The starting design is a nanobody that grips its target, an mRNA interferase from Lactobacillaceae, mainly through CDR3, with help from CDR1 and CDR2. Nothing here is measured in a lab: structures and outcomes alike are computed predictions.

Target: MQLHQGDIITVNFKDTEGHEQRGQRPALVVSDDHYNRFTRTVKVVAITSHGTDFPLHVVLPAGLQTFGQVLTEQERSIDPQAREVEFIERCPQEVLDKVLDLVTASY

Starting nanobody: QVQLVESGGGSVQAGGSLRLSCAASGRTISNYDMAWFRQAPGKERENVAVITASGGRTYYAESVKGRFTISRDNAKNTVYLQMNSLKPEDTAVYYCAAVDADDANGFLARFFDYWGQGTQVTVSS

A model of the two together, with the target as the first chain:
């Protein structure tokens, strides 16, 4: 599966030893399409319903299939071939732009 | 394991009210996002409402907004759906659903791991 910047996906982050929980958490792909194709990996930021009021969290708007806050301070690299990944929807551009501004502000 | 049992369904005339309950057992629901879904004959199961574990945020399908209220009582391990101003198009089997808030968050049925058996709601004109 080829992933693109702005894709909202589910990713199984858990490497658990027989625990029942399925960690198919939503995440937003923030790495650009060229990087993703070249490296065959993606950088993602998690989406959670546990979000607190914090300047680095971006609240997802109404009308999406996903709810919660994007945790821009919690970027991770993943190999989508090594993990269970499913596409959910495209993030609206306005939201993606805000997330990208916040992610890049820490570099 | 979480087991969910719905109750409170039945028949009511249009304009009436019903309150559905979803009793959970096996684990406390304090860290679970809870939802109500409904399915009318020949239609896909659709989300009606979600209440999150943290902060108690609620989300409603547009068709029920202003008429339905989801709530939770973690001490009783129970979730409720107060349905007011009922319409014939609300007729469906209503299902309670749950997912650990750390595992998934969204409105699609595939995001929810645990399901009740459903309770029938019938609204007559």
């Amino acid at each position: 599966m080829q992933l693109h910047q702005g894709d909202i996906i589910t990713v199984n982050f858990k490497d658990t030893e027989g625990h029942e929980q399925r960690g198919q958490r939503p995440a937003l792909v923030v790495s650009d399409d060229h990087y993703n194709r070249f490296t065959r990996t993606v950088k993602v930021v998690a989406i959670t319903s546990h979000g607190t009021d914090f300047p680095l969290h971006v609240v997802l708007p109404a009308g999406l299939q996903t709810f919660g806050q994007v945790l821009t301070e919690q970027e991770r690299s993943i190999d989508p071939q090594a993990r269970e990944v499913e596409f959910i929807e495209r993030c609206p551009q306005e939201v993606l732009d805000k997330v990208l501004d916040l992610v890049t502000a820490s570099y | 394991q979480v087991q969910l049992v719905e109750s409170g369904g039945g028949s009511v005339q249009a304009g009436g009210s019903l309150r559905l309950s979803c009793a959970a057992s096996g684990r406390t629901i304090s860290n679970y996002d809870m939802a109500w879904f409904r399915q009318a004959p020949g239609k896909e199961r659709e989300n009606v409402a979600v209440i999150t574990a943290s902060g108690g945020r609620t989300y409603y399908a547009e068709s029920v907004k202003g008429r339905f209220t989801i709530s939770r009582d973690n001490a009783k391990n129970t979730v409720y759906l107060q349905m007011n101003s009922l319409k014939p198009e609300d007729t469906a089997v209503y299902y309670c659903a749950a997912v650990d808030a750390d595992d998934a968050n969204g409105f699609l049925a595939r995001f929810f791991d645990y399901w009740g058996q459903g309770t029938q709601v019938t609204v007559s004109s």

Numbering runs sequentially along each chain, without an antibody scheme. The nanobody's CDR2 and CDR3 meet at His50 and Phe67, in two target loops, while CDR3 also reaches the target's strand residues Thr10, Arg25, Glu86 and Ile88. Each round alters the best design so far, called the template. Substituted residues are always the nanobody's, and the partners they touch are the target's.

Q: Round 1 makes Thr52Trp in CDR2, where threonine rests against the target's Phe67. What is the predicted binding outcome?

A: A reduction. The model cannot place the variant reliably, so the starting design stays. The large indole may lack room in this setting.

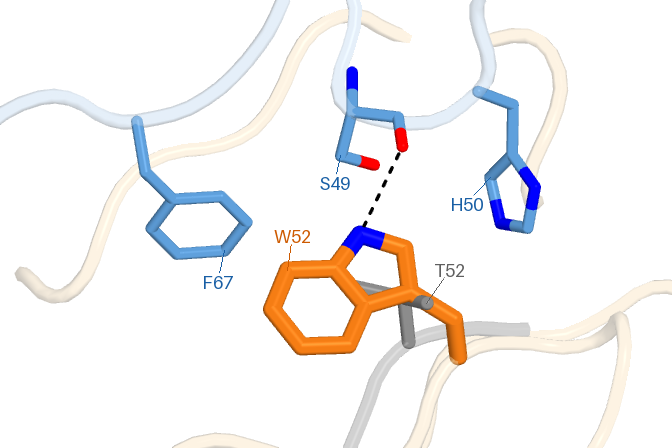
Thr52Trp near Ser49, His50 and Phe67, with the old side chain gray, the new one orange and target residues blue. Each close-up shows one of several predicted models, with close polar atoms joined by dashes; only those that persist from model to model count as bonds in the text.

Q: Round 2 combines Ser54Phe and Arg57Lys in CDR2 with Asp103Thr and Leu108His in CDR3. Ser54 meets His50, Arg57 grazes Gly51 and Gln69, and Leu108 grazes Gln65. Asp103 has a salt bridge to Lys14 and backbone bonds to Gln24 and Arg25. Is the interaction likely to be reinforced?

A: No, likely undermined, and the placement is uncertain. Threonine cannot form that salt bridge, but any of the four could be responsible.

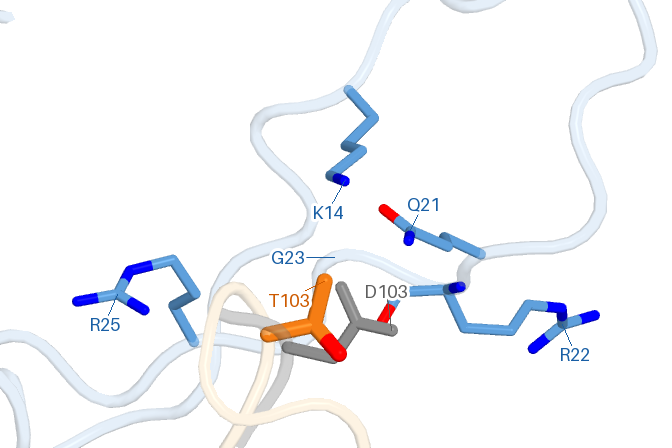
Asp103Thr, overlaid on the template's pose, near Lys14 and Arg25.

Q: Round 3 joins Thr52Trp, at Phe67, with Asp102Glu and Gly106Leu in CDR3. Asp102 hydrogen-bonds to Arg25 and His50, and Gly106 skims Gln65, Thr66 and Phe67. Does the target get a stronger predicted partner?

A: No, a weaker one, without a dependable pose. All three add bulk, so crowding is possible.

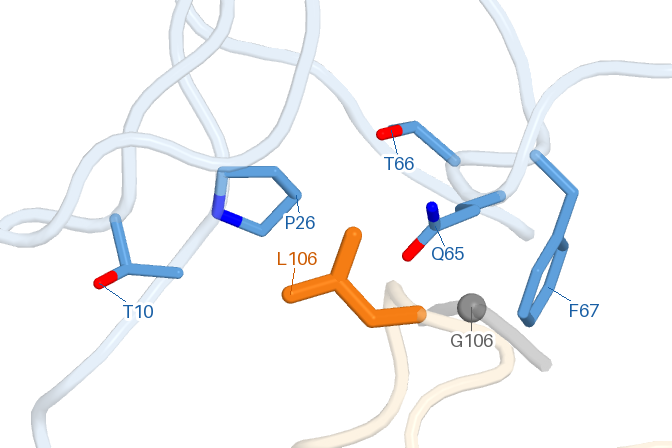
Gly106Leu near Pro26, Thr66 and Phe67.

Q: Round 4 tries Asp33Asn in CDR1, Thr52Trp and Asp103Arg. The old residues contact Ser49, Phe67 and Lys14, respectively. What is the modelled outcome?

A: A reduction, again with no settled pose. Thr52Trp already lowers the prediction alone, so this says little about the other two.

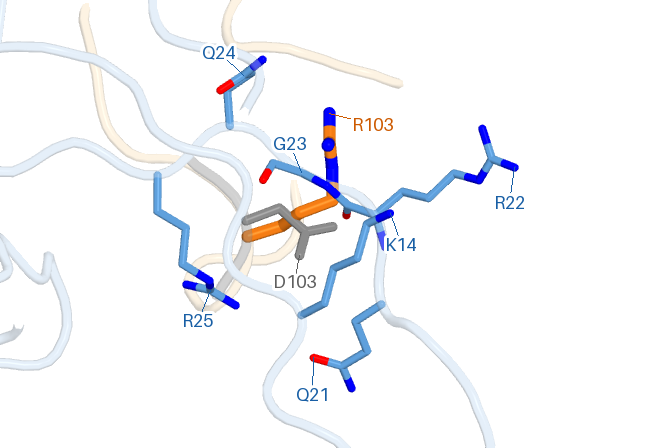
Asp103Arg near Lys14, Gln24 and Arg25.

Q: Round 5 makes Tyr59Met in CDR2, where the ring lies against Phe67. Is binding likely to be reinforced?

A: No, likely undermined, and the pose is unclear. Flexible methionine may support Phe67 less well in this arrangement.

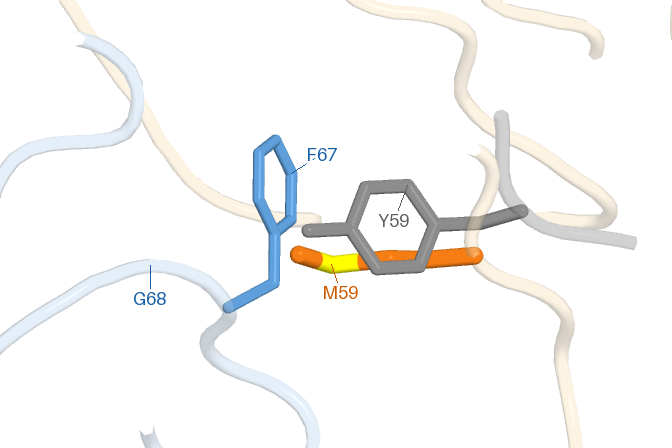
Tyr59Met near Phe67 and Gly68.

Q: Round 6 combines Asp33Asn with Ala101Tyr, Asp102Glu and Asp103Arg in CDR3. Asp33 bonds to Ser49, Ala101 touches His50, Asp102 bonds to Arg25 and His50, and Asp103 pairs with Lys14. Is this a stronger predicted partner?

A: Yes, and it becomes the template. Asn33 keeps the Ser49 bond and adds contact with Phe67, Tyr101 stays against His50, and the longer Glu102 forms a salt bridge with Arg25. Arg103 gives up Lys14 and only brushes the target, while the nanobody's Asn105 gains a backbone bond to Phe67. The gains presumably outweigh the losses, though no single substitution can take the credit.

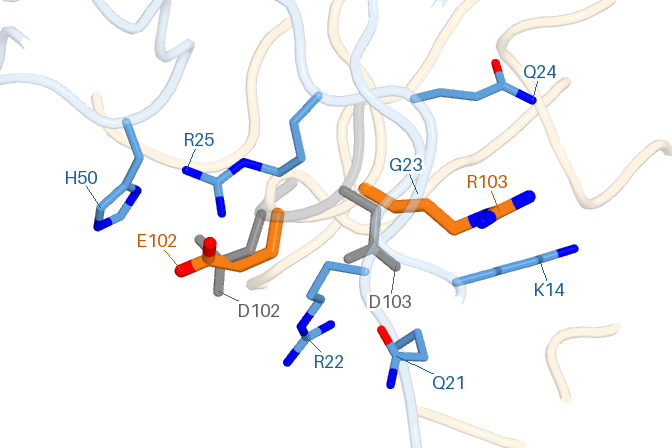
Asp103Arg and Asp102Glu near Lys14, Arg25 and His50.

Q: Round 7 makes Glu102Ile, Arg103Ser and Asn105Met in CDR3. Glu102 pairs with Arg25, which Arg103 brushes, and Asn105 nestles among Pro26, Ser49 and Phe67, bonding to the Phe67 backbone. What is the predicted outcome?

A: A large reduction, with no trustworthy pose. Greasy side chains at 102 and 105 probably leave polar partners unsatisfied.

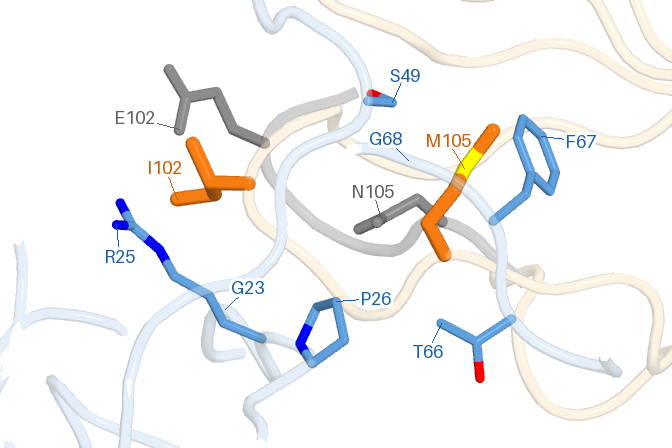
Asn105Met and Glu102Ile near Arg25, Pro26 and Phe67.

Q: Round 8 tries Tyr101Leu, Glu102Gln, Leu108Ile and Arg110Lys in CDR3, whose old residues meet His50, Arg25, Gln65 and Glu86, respectively. Is the interaction likely to be reinforced?

A: No, likely undermined, with the placement in doubt. Neutral glutamine cannot keep the Arg25 salt bridge, which is one possible cause.

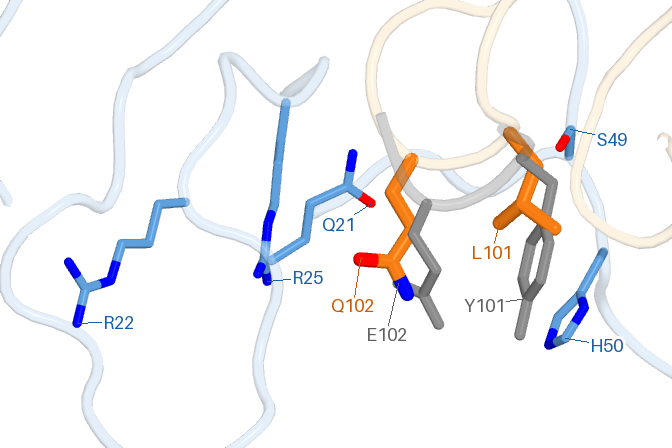
Glu102Gln and Tyr101Leu near Arg25 and His50.

Q: Round 9 makes Gly106Leu alone, where glycine skims Gln65, Thr66 and Phe67. Does the target get a stronger predicted partner?

A: No, a much weaker one that the model cannot place. With its present neighbours, this spot may need glycine's small size or flexibility.

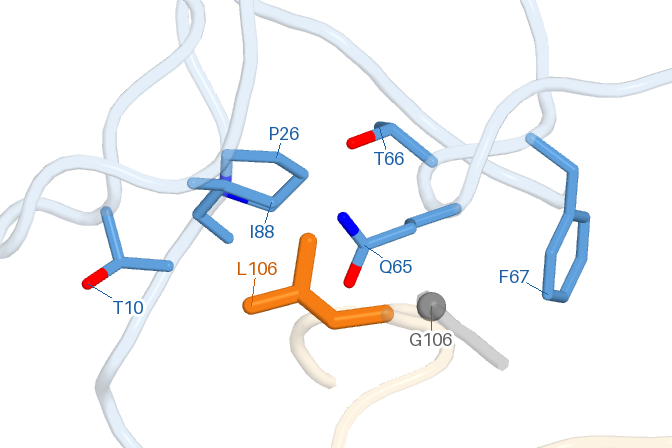
Gly106Leu near Pro26, Thr66 and Ile88.

Q: Round 10 combines Tyr59Gly, Tyr101Arg, Phe107Leu and Arg110Glu. The tyrosines touch Phe67 and His50, respectively, Phe107 in CDR3 lies on Leu64, Gln65 and Phe67, and Arg110 pairs with Glu86. What is the computed binding outcome?

A: A large reduction, with no reliable pose. Three rings disappear and an acid replaces the partner of acidic Glu86, any of which could be costly.

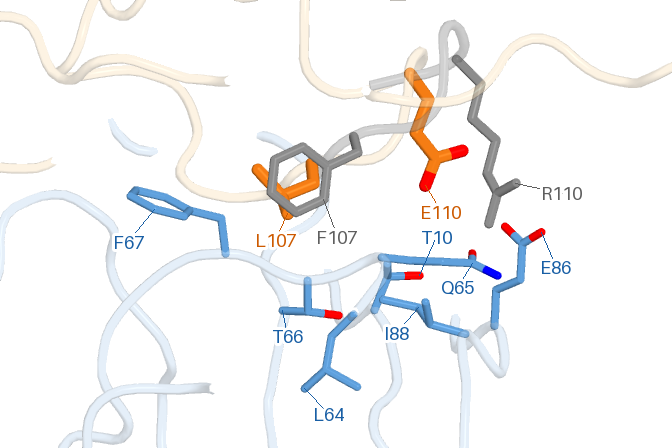
Phe107Leu and Arg110Glu near Gln65, Phe67 and Glu86.

Q: Round 11 makes Arg103Trp, Asn105His and Phe107Tyr. Arg103 brushes Gly23 through Arg25, while Asn105 and Phe107 bond to the backbone at Phe67 and Gln65, respectively. Is binding likely to be reinforced?

A: No, likely undermined severely, and the pose is unresolved. Histidine may fit poorly in the niche asparagine fills, though it is not tested alone.

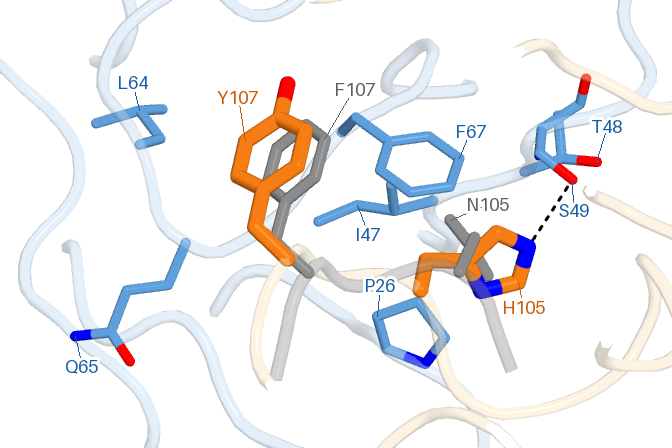
Asn105His and Phe107Tyr near Ser49, Gln65 and Phe67.

Q: Round 12 brings together Thr52Trp, Gly106Leu and Phe107Asn. Thr52 touches Phe67, Gly106 skims Gln65 through Phe67, and Phe107 covers Leu64, Gln65 and Phe67. Is this a stronger predicted partner?

A: Yes, and all three enter the template. The nanobody shifts, with Trp52 on Phe67 and Leu106 against Pro26, Thr66 and Ile88. Asn107 keeps the backbone bond to Gln65 and adds another hydrogen bond to it, while the nanobody's Asn33 and Val50 lose their contacts. Trp52 and Leu106 each fare worse alone on earlier templates, so shrinking residue 107 may make room for them.

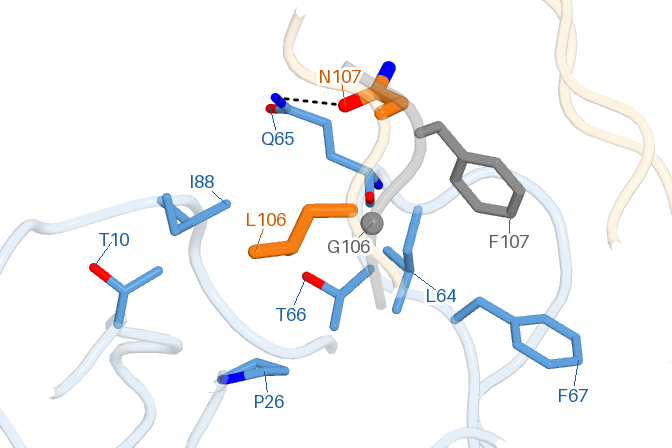
Phe107Asn and Gly106Leu near Gln65, Thr66 and Ile88.

Q: Round 13 makes Tyr59Val, where tyrosine now rests on Gly63 and Leu64. What is the predicted outcome?

A: A large improvement, which is carried forward. Val59 only grazes Phe67, but the pose shifts again. The nanobody's Asn33 regains Ser49 and Phe67, and its Val50 returns to Phe67 as Ser54 and Arg57 leave it. With Trp52 and Leu106 present, tyrosine may have been obstructing a better fit.

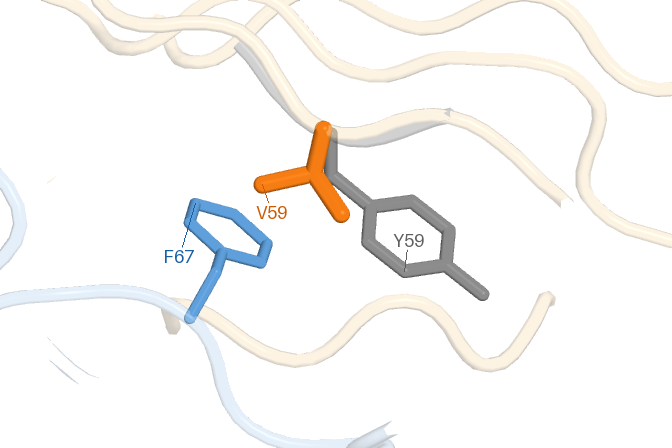
Tyr59Val near Phe67, with the old nanobody overlaid on the new pose.

Q: Round 14 makes Asn33Ser in CDR1, where asparagine bonds to Ser49 and touches Phe67. Is the interaction likely to be reinforced?

A: No, likely undermined severely. Ser33 holds no lasting contact, and in CDR3, Arg103 loses its backbone bond to Gln24 while Phe111 leaves Thr10 and Ile88. Serine seems too short for an anchor that steadies the wider interface.

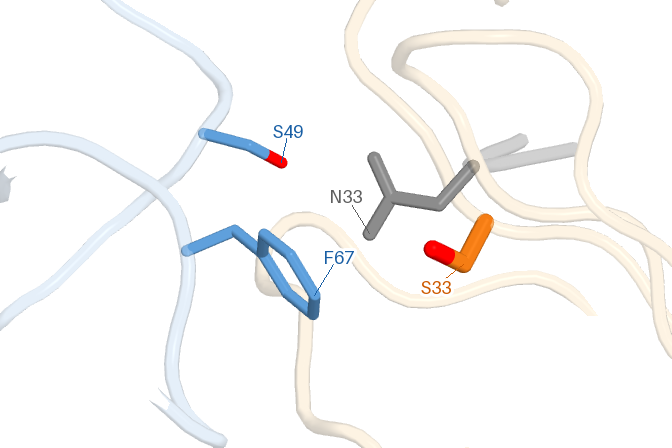
Asn33Ser near Ser49 and Phe67.

Q: Round 15 tries Asn33Asp, Asn105Trp and Leu106Phe. Asn33 meets Ser49 and Phe67, Asn105 bonds to the Ile47 and Phe67 backbones, and Leu106 lies against Thr66 and Ile88. Does the target get a stronger predicted partner?

A: No, a far weaker one, with no credible placement. Two adjacent aromatics may overfill the site, and tryptophan cannot reproduce asparagine's amide bonding.

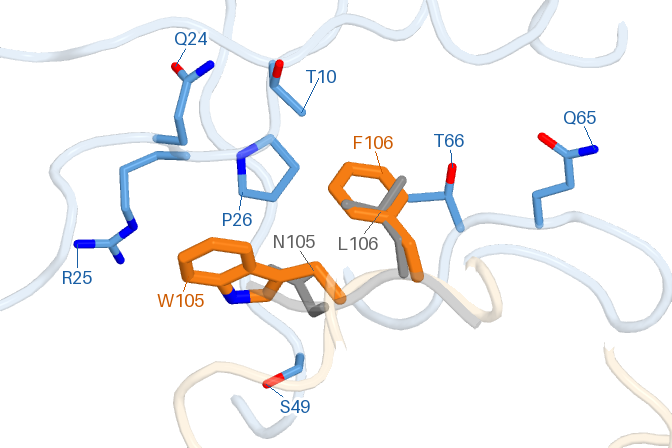
Asn105Trp and Leu106Phe near Pro26, Ser49 and Thr66.

Q: Round 16 combines Ser54Leu, Leu106Pro and Leu108Val. Ser54 touches His50 and bonds to the Gly51 backbone, Leu106 meets Thr66 and Ile88, and Leu108 meets Gln65. What is the modelled outcome?

A: A large reduction, with the pose uncertain. Losing serine's hydroxyl or constraining CDR3 with proline could each explain it.

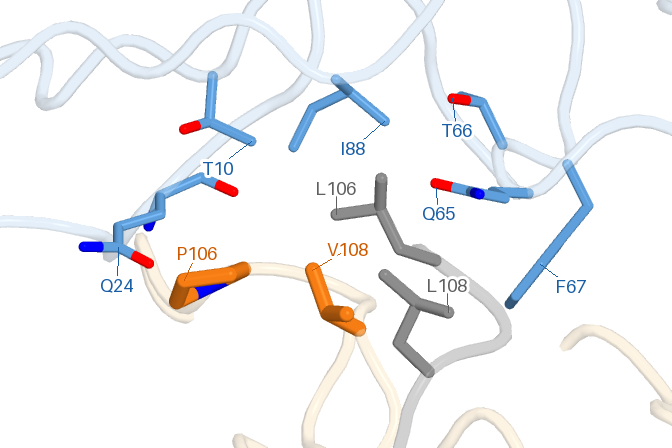
Leu106Pro and Leu108Val, overlaid on the template's pose, near Gln65, Thr66 and Ile88.

Q: Round 17 makes Asn33Asp, Tyr101Ala and Glu102Asp, restoring three starting residues. Asn33 meets Ser49 and Phe67, Tyr101 touches His50, and Glu102 now only brushes Gly23 and Arg25. Is binding likely to be reinforced?

A: No, likely undermined. Asp33 and Ala101 keep the same partners, Asp102 bonds to Arg25 and His50, and the nanobody's Asp113 gains a salt bridge to Arg22. These contacts do not explain the decline.

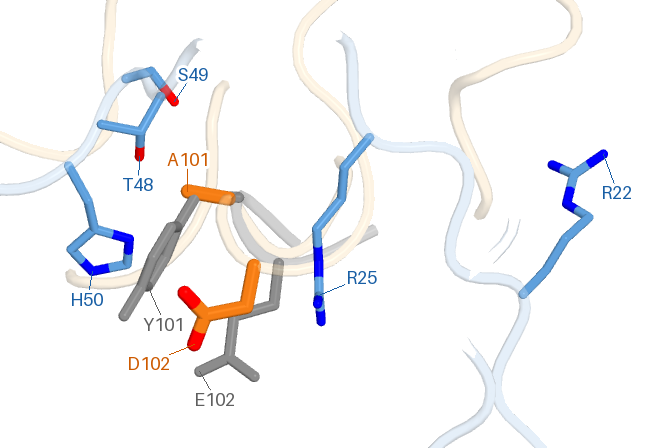
Glu102Asp and Tyr101Ala near Arg25 and His50.

The best design overall comes from round 13, with a confidently modelled interface and a far better prediction than the start. It carries Asp33Asn, Thr52Trp, Tyr59Val, Ala101Tyr, Asp102Glu, Asp103Arg, Gly106Leu and Phe107Asn.

Final nanobody: QVQLVESGGGSVQAGGSLRLSCAASGRTISNYNMAWFRQAPGKERENVAVIWASGGRTVYAESVKGRFTISRDNAKNTVYLQMNSLKPEDTAVYYCAAVDYERANLNLARFFDYWGQGTQVTVSS

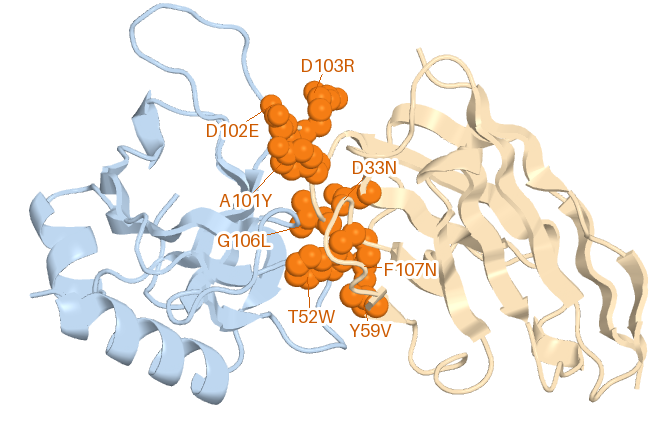
The final complex, with the target pale blue, the nanobody pale orange and side chains that differ from the start as orange spheres.

The predictions favor surrounding the target's Phe67 with the nanobody's Asn33, Val50, Trp52 and Asn105. Small amides suit the nearby polar groups: Asn33 bonds to Ser49, and Asn105 and Asn107 bond to exposed target backbone. Hydrophobic Leu106 and Phe111 cover the target's Ile88, positive Arg110 answers its Glu86, and Ser54 and Tyr101 meet its His50.

Bulk is favored only in context: Trp52 and Leu106 help as a set with Asn107, and compact Val59 then beats tyrosine. The predictions argue against serine at 33 and, less firmly because other substitutions accompany them, against larger residues at 105, phenylalanine or proline at 106, and an acid at 110.